The surface that the binder covered on the ATP synthase epsilon chain was formed mainly by β-strands, with nonpolar side chains lying among the polar and charged residues of those strands and their adjoining loops. The binder, a 74-residue minibinder, met it with its first and third helices.

Target sequence: MAATSALTVSVVAADKEVWSGQASIVIAKTTEGEIGILPGHEPMLALLAQGEIEVRITPLDGPKVSVSADNGFLSVENNNVAIVAALAELVS

Starting binder sequence: SNETPEEKRQRKKAHKLIMKVINRFMKGSPEIGALYQKYVEENREVFEGLSEVEQNVLYLSIFETAKLEVKAAQ

In silico complex, binder last:
Amino acid sequence: MAATSALTVSVVAADKEVWSGQASIVIAKTTEGEIGILPGHEPMLALLAQGEIEVRITPLDGPKVSVSADNGFLSVENNNVAIVAALAELVS
Amino acid sequence: SNETPEEKRQRKKAHKLIMKVINRFMKGSPEIGALYQKYVEENREVFEGLSEVEQNVLYLSIFETAKLEVKAAQ
Repeated sequence: MAATSALTVSVVAADKEVWSGQASIVIAKTTEGEIGILPGHEPMLALLAQGEIEVRITPLDGPKVSVSADNGFLSVENNNVAIVAALAELVS
Repeated sequence: SNETPEEKRQRKKAHKLIMKVINRFMKGSPEIGALYQKYVEENREVFEGLSEVEQNVLYLSIFETAKLEVKAAQ
């Protein structure tokens, strides 16, 4: 059971969900610094760093994903990671 | 407007998650909640003229402003 722990990640812009899936880690730059979120992370609410930043996601099954977010918000609770920004898009 | 059913589902999904995140921040800080509600009311007429996507942008902008102002006052 512990070996299958995962984050449930949702990234949304003002008009759509940009990406969602299960992940082993999410790396994001907040106003307090860069942070890596693993399964079991304590509840947290944060502002992403000012300006356009890259959120990096390592999915359980698939290649690494990068999302560009502009002035976003990060919410972590019970292995749920929500990233919300007015403008966000997948980076190729 | 020629919004497809899938585009509509994605727009409503985005709105739902945005409001969920804002509500969670407001539950964690009554001060942020009070400022957010004040600024939403002050912009009520602007909201009336916006599409849902534009409303989502404005909600997020107001919420960011409220959170930063509370942090600056601490």

All structures and binding effects described here were computed, not measured in the laboratory. Each step was made on the template, meaning the best design up to that point, and its mutations were carried forward only if they improved on it.

In the first step, Asn56→Asp in helix 3 lowered the predicted affinity. The asparagine had rested against Ala14 in a target loop and hydrogen-bonded to its backbone, whereas the aspartate only grazed it. An amide can donate a hydrogen bond and a carboxylate cannot, which probably accounted for the loss.

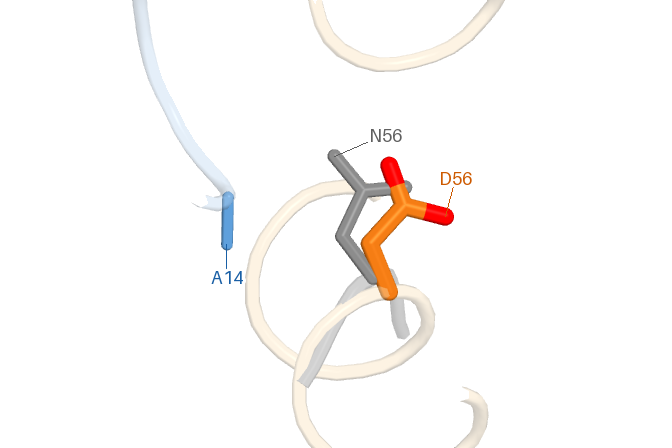
Asn56→Asp beside target Ala14, with the old side chain in gray, the new one in orange and the target in blue. Throughout, dashed lines are the polar contacts of just the one model drawn; the text goes by what most predictions agree on, which may be fewer bonds.

Relative to the template, Leu60→Phe in helix 3 made the modelled interaction weaker. Leucine had lain against target Phe73, Ala85 and Ala86, and phenylalanine reached target Ala14 and Val84 as well. The wider contact brought no benefit, perhaps because the rigid ring fitted the space less comfortably.

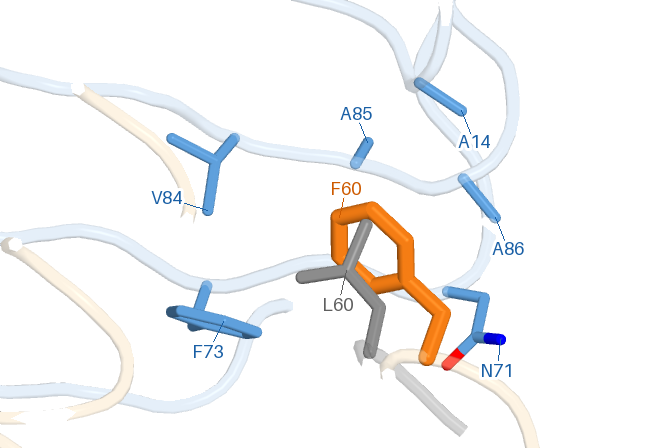
Leu60→Phe with target Ala14, Phe73, Val84, Ala85 and Ala86.

The Arg24→His variant, altered in helix 1, was expected to bind more weakly than the template. Arginine had formed a salt bridge with target Glu77 and hydrogen bonds to target Ser75 and the Val76 backbone. Histidine hydrogen-bonded to Ser75 and Glu77 but lost the salt bridge and the backbone bond, suggesting that arginine's charge and reach mattered.

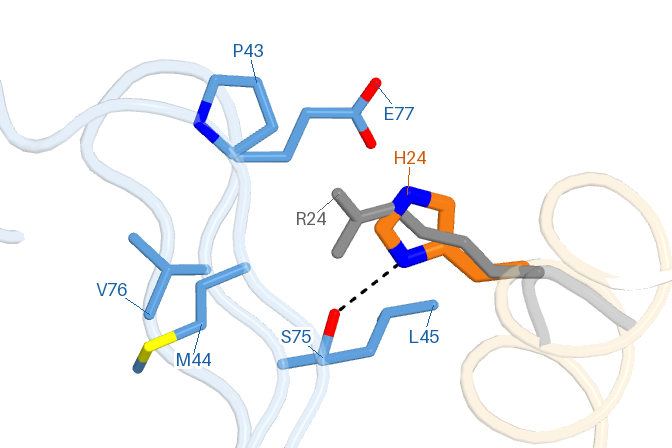
Arg24→His with target Leu45, Ser75, Val76 and Glu77.

Glu64→Lys in helix 3 raised the predicted affinity greatly. Glutamate had touched only target Phe73; lysine kept that contact, extended to target Leu47 and hydrogen-bonded to target Asn71. Its long aliphatic stem and terminal amine seemed well suited to a nonpolar patch with a polar edge. This variant became the template.

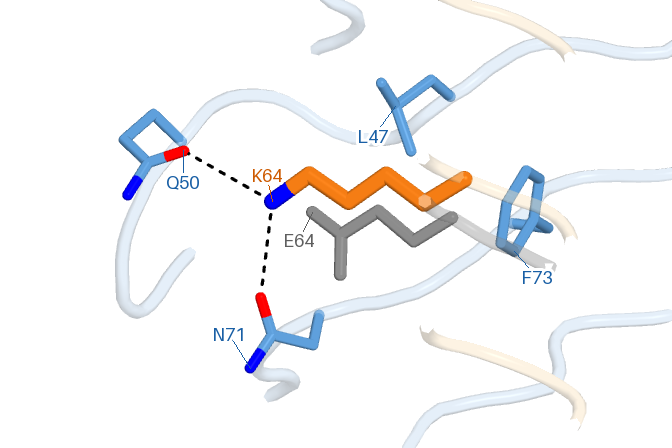
Glu64→Lys with target Leu47, Gln50, Asn71 and Phe73.

Against the new template, Val53→Leu in helix 3 made the computed interaction much weaker. Both residues touched target Ala14 and Asp15, but in helix 1, binder Gln10 lost its hydrogen bond to target Glu17, Lys13 its packing against that residue, and Leu17 its contact with target Ser10. The larger side chain may have shifted the binder's seating.

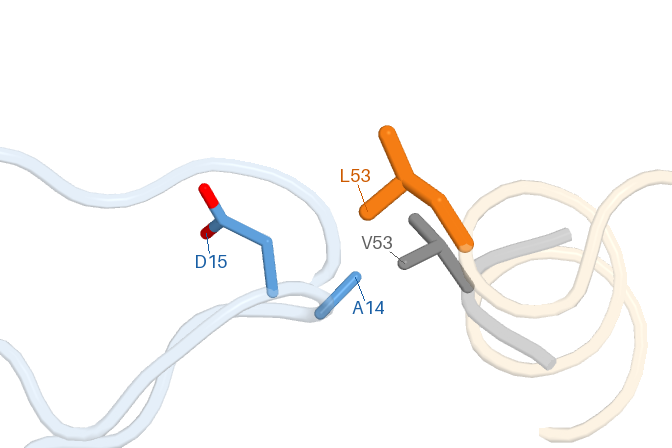
Val53→Leu beside target Ala14 and Asp15.

The Lys64→Leu variant was predicted to bind less well than the template. Leucine lay against target Leu47, Asn71 and Phe73 but could not hydrogen-bond to Asn71. Nonpolar contact alone thus appeared insufficient to replace lysine, which was retained.

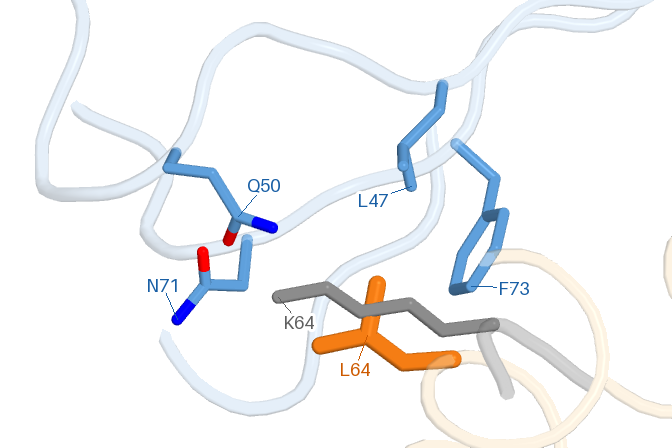
Lys64→Leu with target Leu47, Gln50, Asn71 and Phe73.

Leu60→Glu sharply reduced the predicted affinity. In the template, leucine sat against target Phe73, Val84 and Ala85. The variant could not be placed reliably on the target, so its contacts were unknown, but burying a carboxylate among those nonpolar residues would presumably be costly.

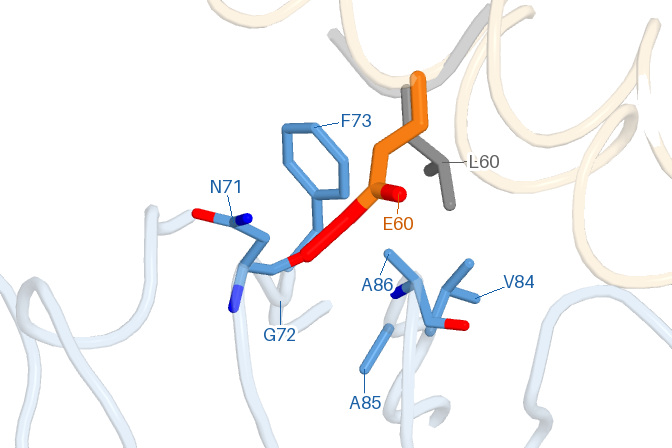
Leu60→Glu with target Phe73, Val84, Ala85 and Ala86.

Compared with the template, Lys13→Ile in helix 1 left the modelled interaction about as strong. Isoleucine still touched target Glu17 but gave up lysine's salt bridge to it. That ion pair apparently contributed little, as is common where water competes for the charges, and the template stayed as it was.

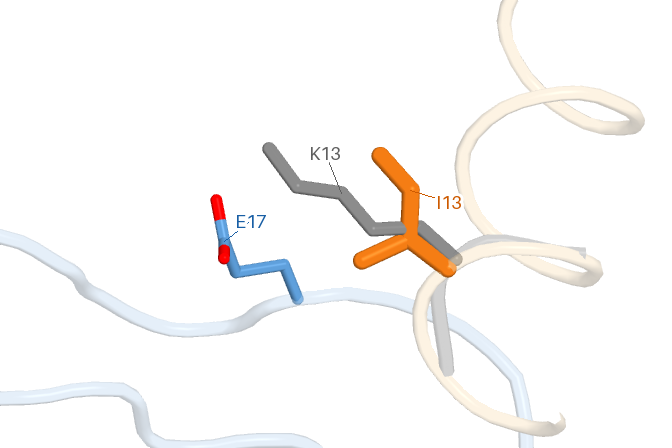
Lys13→Ile beside target Glu17.

The variant combining Arg11→His and Ala14→Tyr in helix 1 was expected to bind far more weakly. Binder Arg11 had shared a backbone-to-backbone hydrogen bond with target Asp15, and binder Ala14 had nestled against target Val12 and Lys16. No dependable bound arrangement emerged for the variant. Crowding by the tyrosine was a plausible cause, although neither mutation was examined alone.

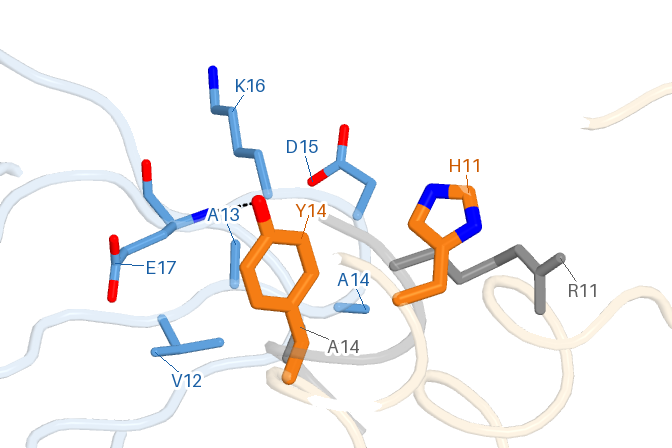
Arg11→His and Ala14→Tyr with the target segment from Val12 to Glu17.

Val53→Lys lowered the computed affinity. Lysine kept valine's contacts with target Ala14 and Asp15 and added a salt bridge to Asp15. As with leucine, a longer side chain seemed unwelcome beside this loop, though the favorable charge may have softened the penalty.

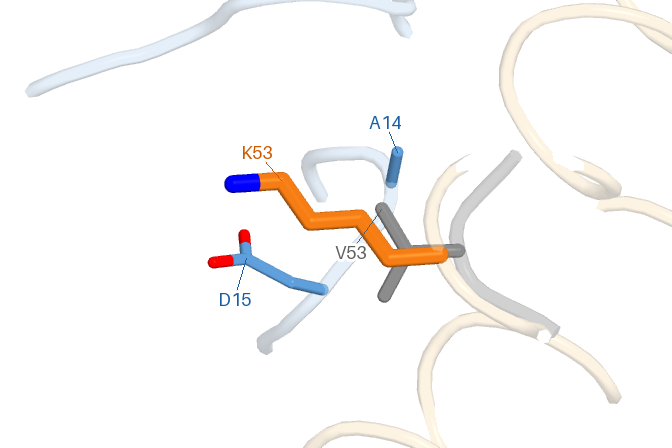
Val53→Lys beside target Ala14 and Asp15.

Relative to the template, Lys13→Arg made the predicted interaction neither clearly stronger nor weaker. Arginine preserved the packing and salt bridge with target Glu17. Binder Arg11 lost its backbone bond to target Asp15, and binder Leu17 its contacts with target Ser10 and Ala82, without evident net cost. The mutation was not kept.

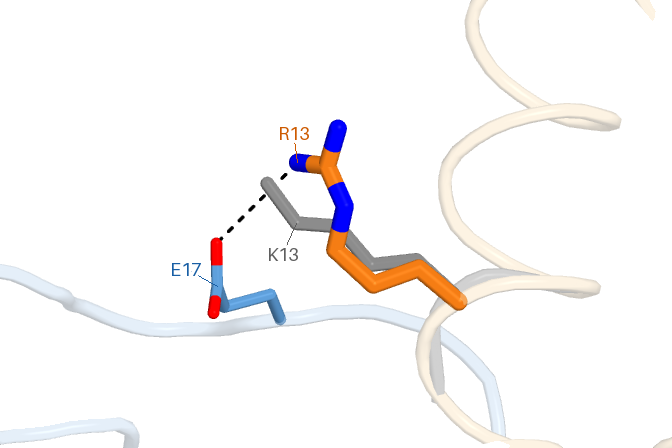
Lys13→Arg beside target Glu17.

The variant carrying Lys8→Glu and Gly28→Ala, both in helix 1, was predicted to bind more strongly than the template. Neither position touched the target consistently before or after, so the contacts offered no explanation. Alanine favors a helix more than glycine does, and the charge reversal might also have helped, but their effects could not be separated. Both mutations joined Lys64 in the template.

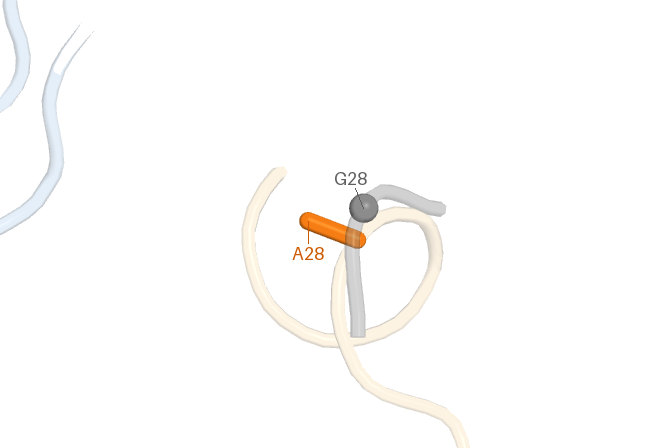
Gly28→Ala, with no target residue near enough to be drawn.

Val53→Tyr caused a large fall in predicted affinity. Tyrosine touched the same target residues as valine, Ala14 and Asp15, while binder Ile18 lost contact with target Val12. Bulk at this position again appeared to disturb the fit of helix 1.

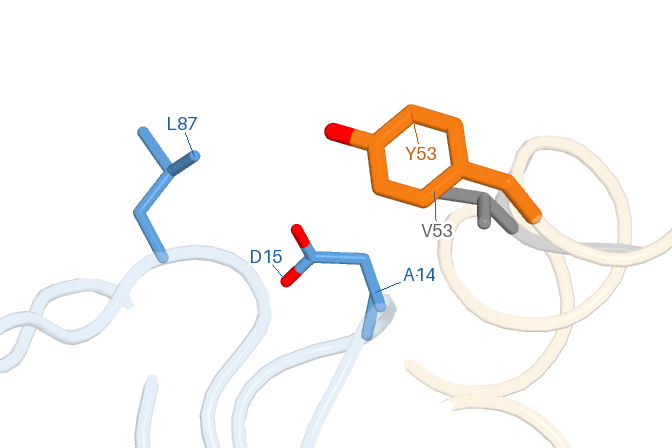
Val53→Tyr with target Ala14, Asp15 and Leu87.

Set against the template, Val57→Asn in helix 3 weakened the modelled interaction. Valine had rested on target Ala86, whereas asparagine made only glancing contact with it and with target Ala14. Binder Lys64 also parted from target Leu47. A polar amide was probably a poor partner for alanine's methyl group.

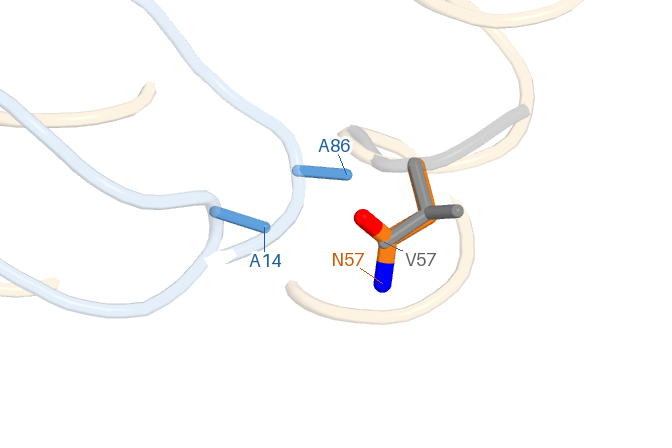
Val57→Asn with target Ala14 and Ala86.

The Val53→Leu variant, made again on the template that now included Glu8 and Ala28, was expected to bind much more weakly. Contacts with target Ala14 and Asp15 persisted, and binder Lys64 gained a hydrogen bond to target Gln50, but binder Ile18 lost its contact with target Val12. The same outcome in both backgrounds supported a limit on size at position 53.

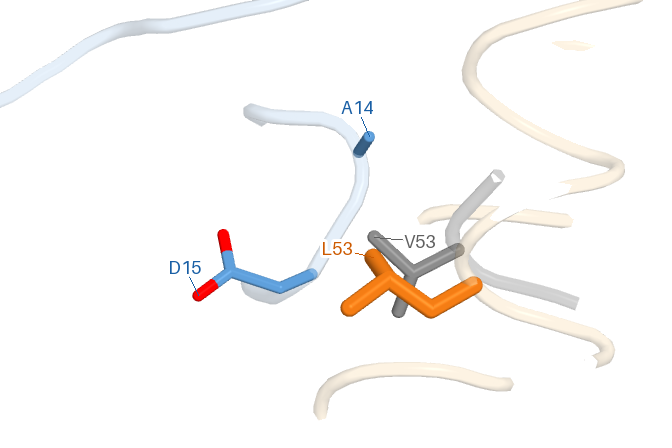
Val53→Leu with target Ala14 and Asp15.

Gln10→Asp in helix 1 left the predicted affinity essentially unchanged. Aspartate stayed against target Lys16, lost the hydrogen bond to the backbone of target Glu17 and brought a like charge near that residue. Attraction to Lys16 may have compensated, or the position may simply have mattered little. Glutamine was retained.

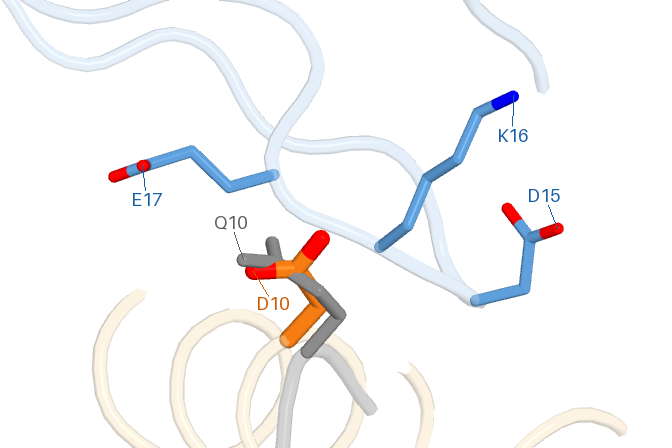
Gln10→Asp with target Asp15, Lys16 and Glu17.

Relative to the template, Phe63→Glu in helix 3 made the computed interaction far weaker. The binder's phenylalanine had leaned on target Phe73, and with glutamate there the complex could not be modelled with confidence. A charged group was presumably unable to replace this nonpolar contact.

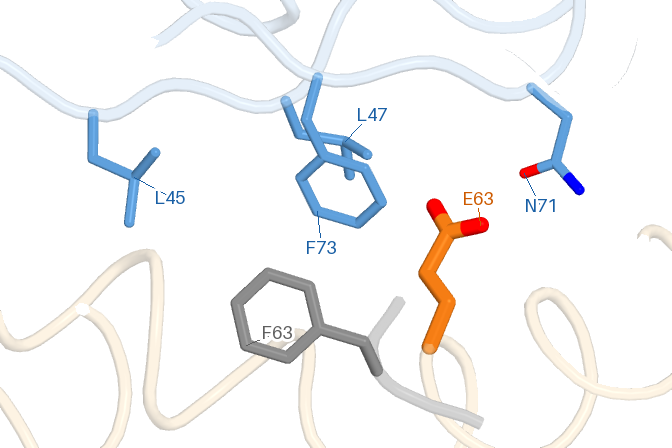
Phe63→Glu, laid onto the earlier design's pose, with target Leu45, Leu47, Asn71 and Phe73.

The Phe63→His variant was predicted to show weaker binding than the template. Histidine maintained the contact with target Phe73, but its more polar ring was probably a poorer match for that hydrophobic side chain.

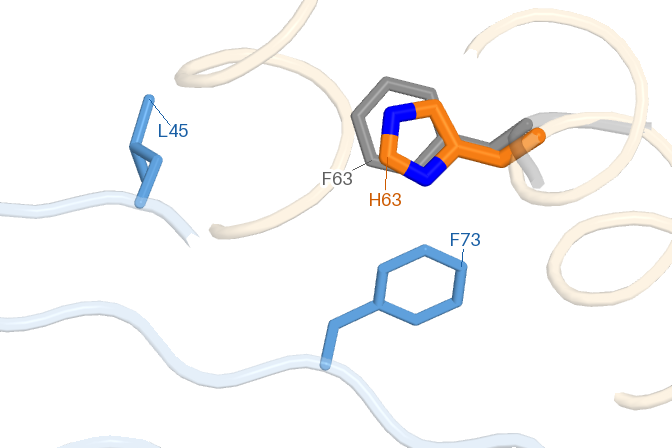
Phe63→His with target Leu45 and Phe73.

Phe63→Leu greatly increased the predicted affinity. Leucine also lay against target Phe73, while binder Lys64 gained a hydrogen bond to target Gln50 and binder Leu60 lost contact with target Ala86. These changes did not fully explain so large a gain; a smaller side chain that remained nonpolar may have let helix 3 settle more favorably. The mutation was kept.

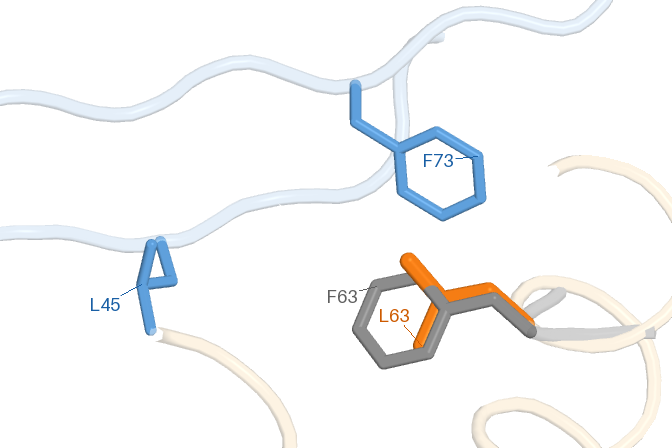
Phe63→Leu with target Leu45 and Phe73.

The best design overall carried Lys8→Glu, Gly28→Ala, Phe63→Leu and Glu64→Lys. It was predicted to bind far better than the starting design, and its interface was modelled with confidence.

Final binder sequence: SNETPEEERQRKKAHKLIMKVINRFMKASPEIGALYQKYVEENREVFEGLSEVEQNVLYLSILKTAKLEVKAAQ

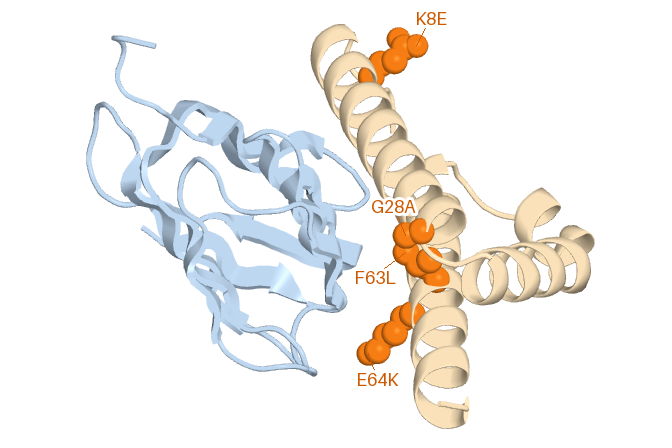
The final complex, with the target in pale blue, the binder in pale orange and the side chains that differ from the start as orange spheres.

Taken together, the predictions favored aliphatic side chains of moderate size around target Phe73, with leucine at binder positions 60 and 63, and valine at 53 and 57 against target Ala14 and Ala86, respectively. Binder Leu17, Ile18, Val21 and Phe25 extended this nonpolar contact but were never varied. The preferred polar residues were Arg24, paired with target Glu77, Asn56, bonded to the backbone of target Ala14, and Lys64, lying against target Leu47 and bonded to Gln50 and Asn71. Binder positions 10 and 13 tolerated the substitutions tried, and Glu8 with Ala28 helped as a pair without steady target contact. The predictions disfavored acidic residues at binder positions 56, 60, 63 and 64, rings at 60 and 63, a polar amide at 57, the pairing of His11 with Tyr14, and every larger replacement tried for Val53.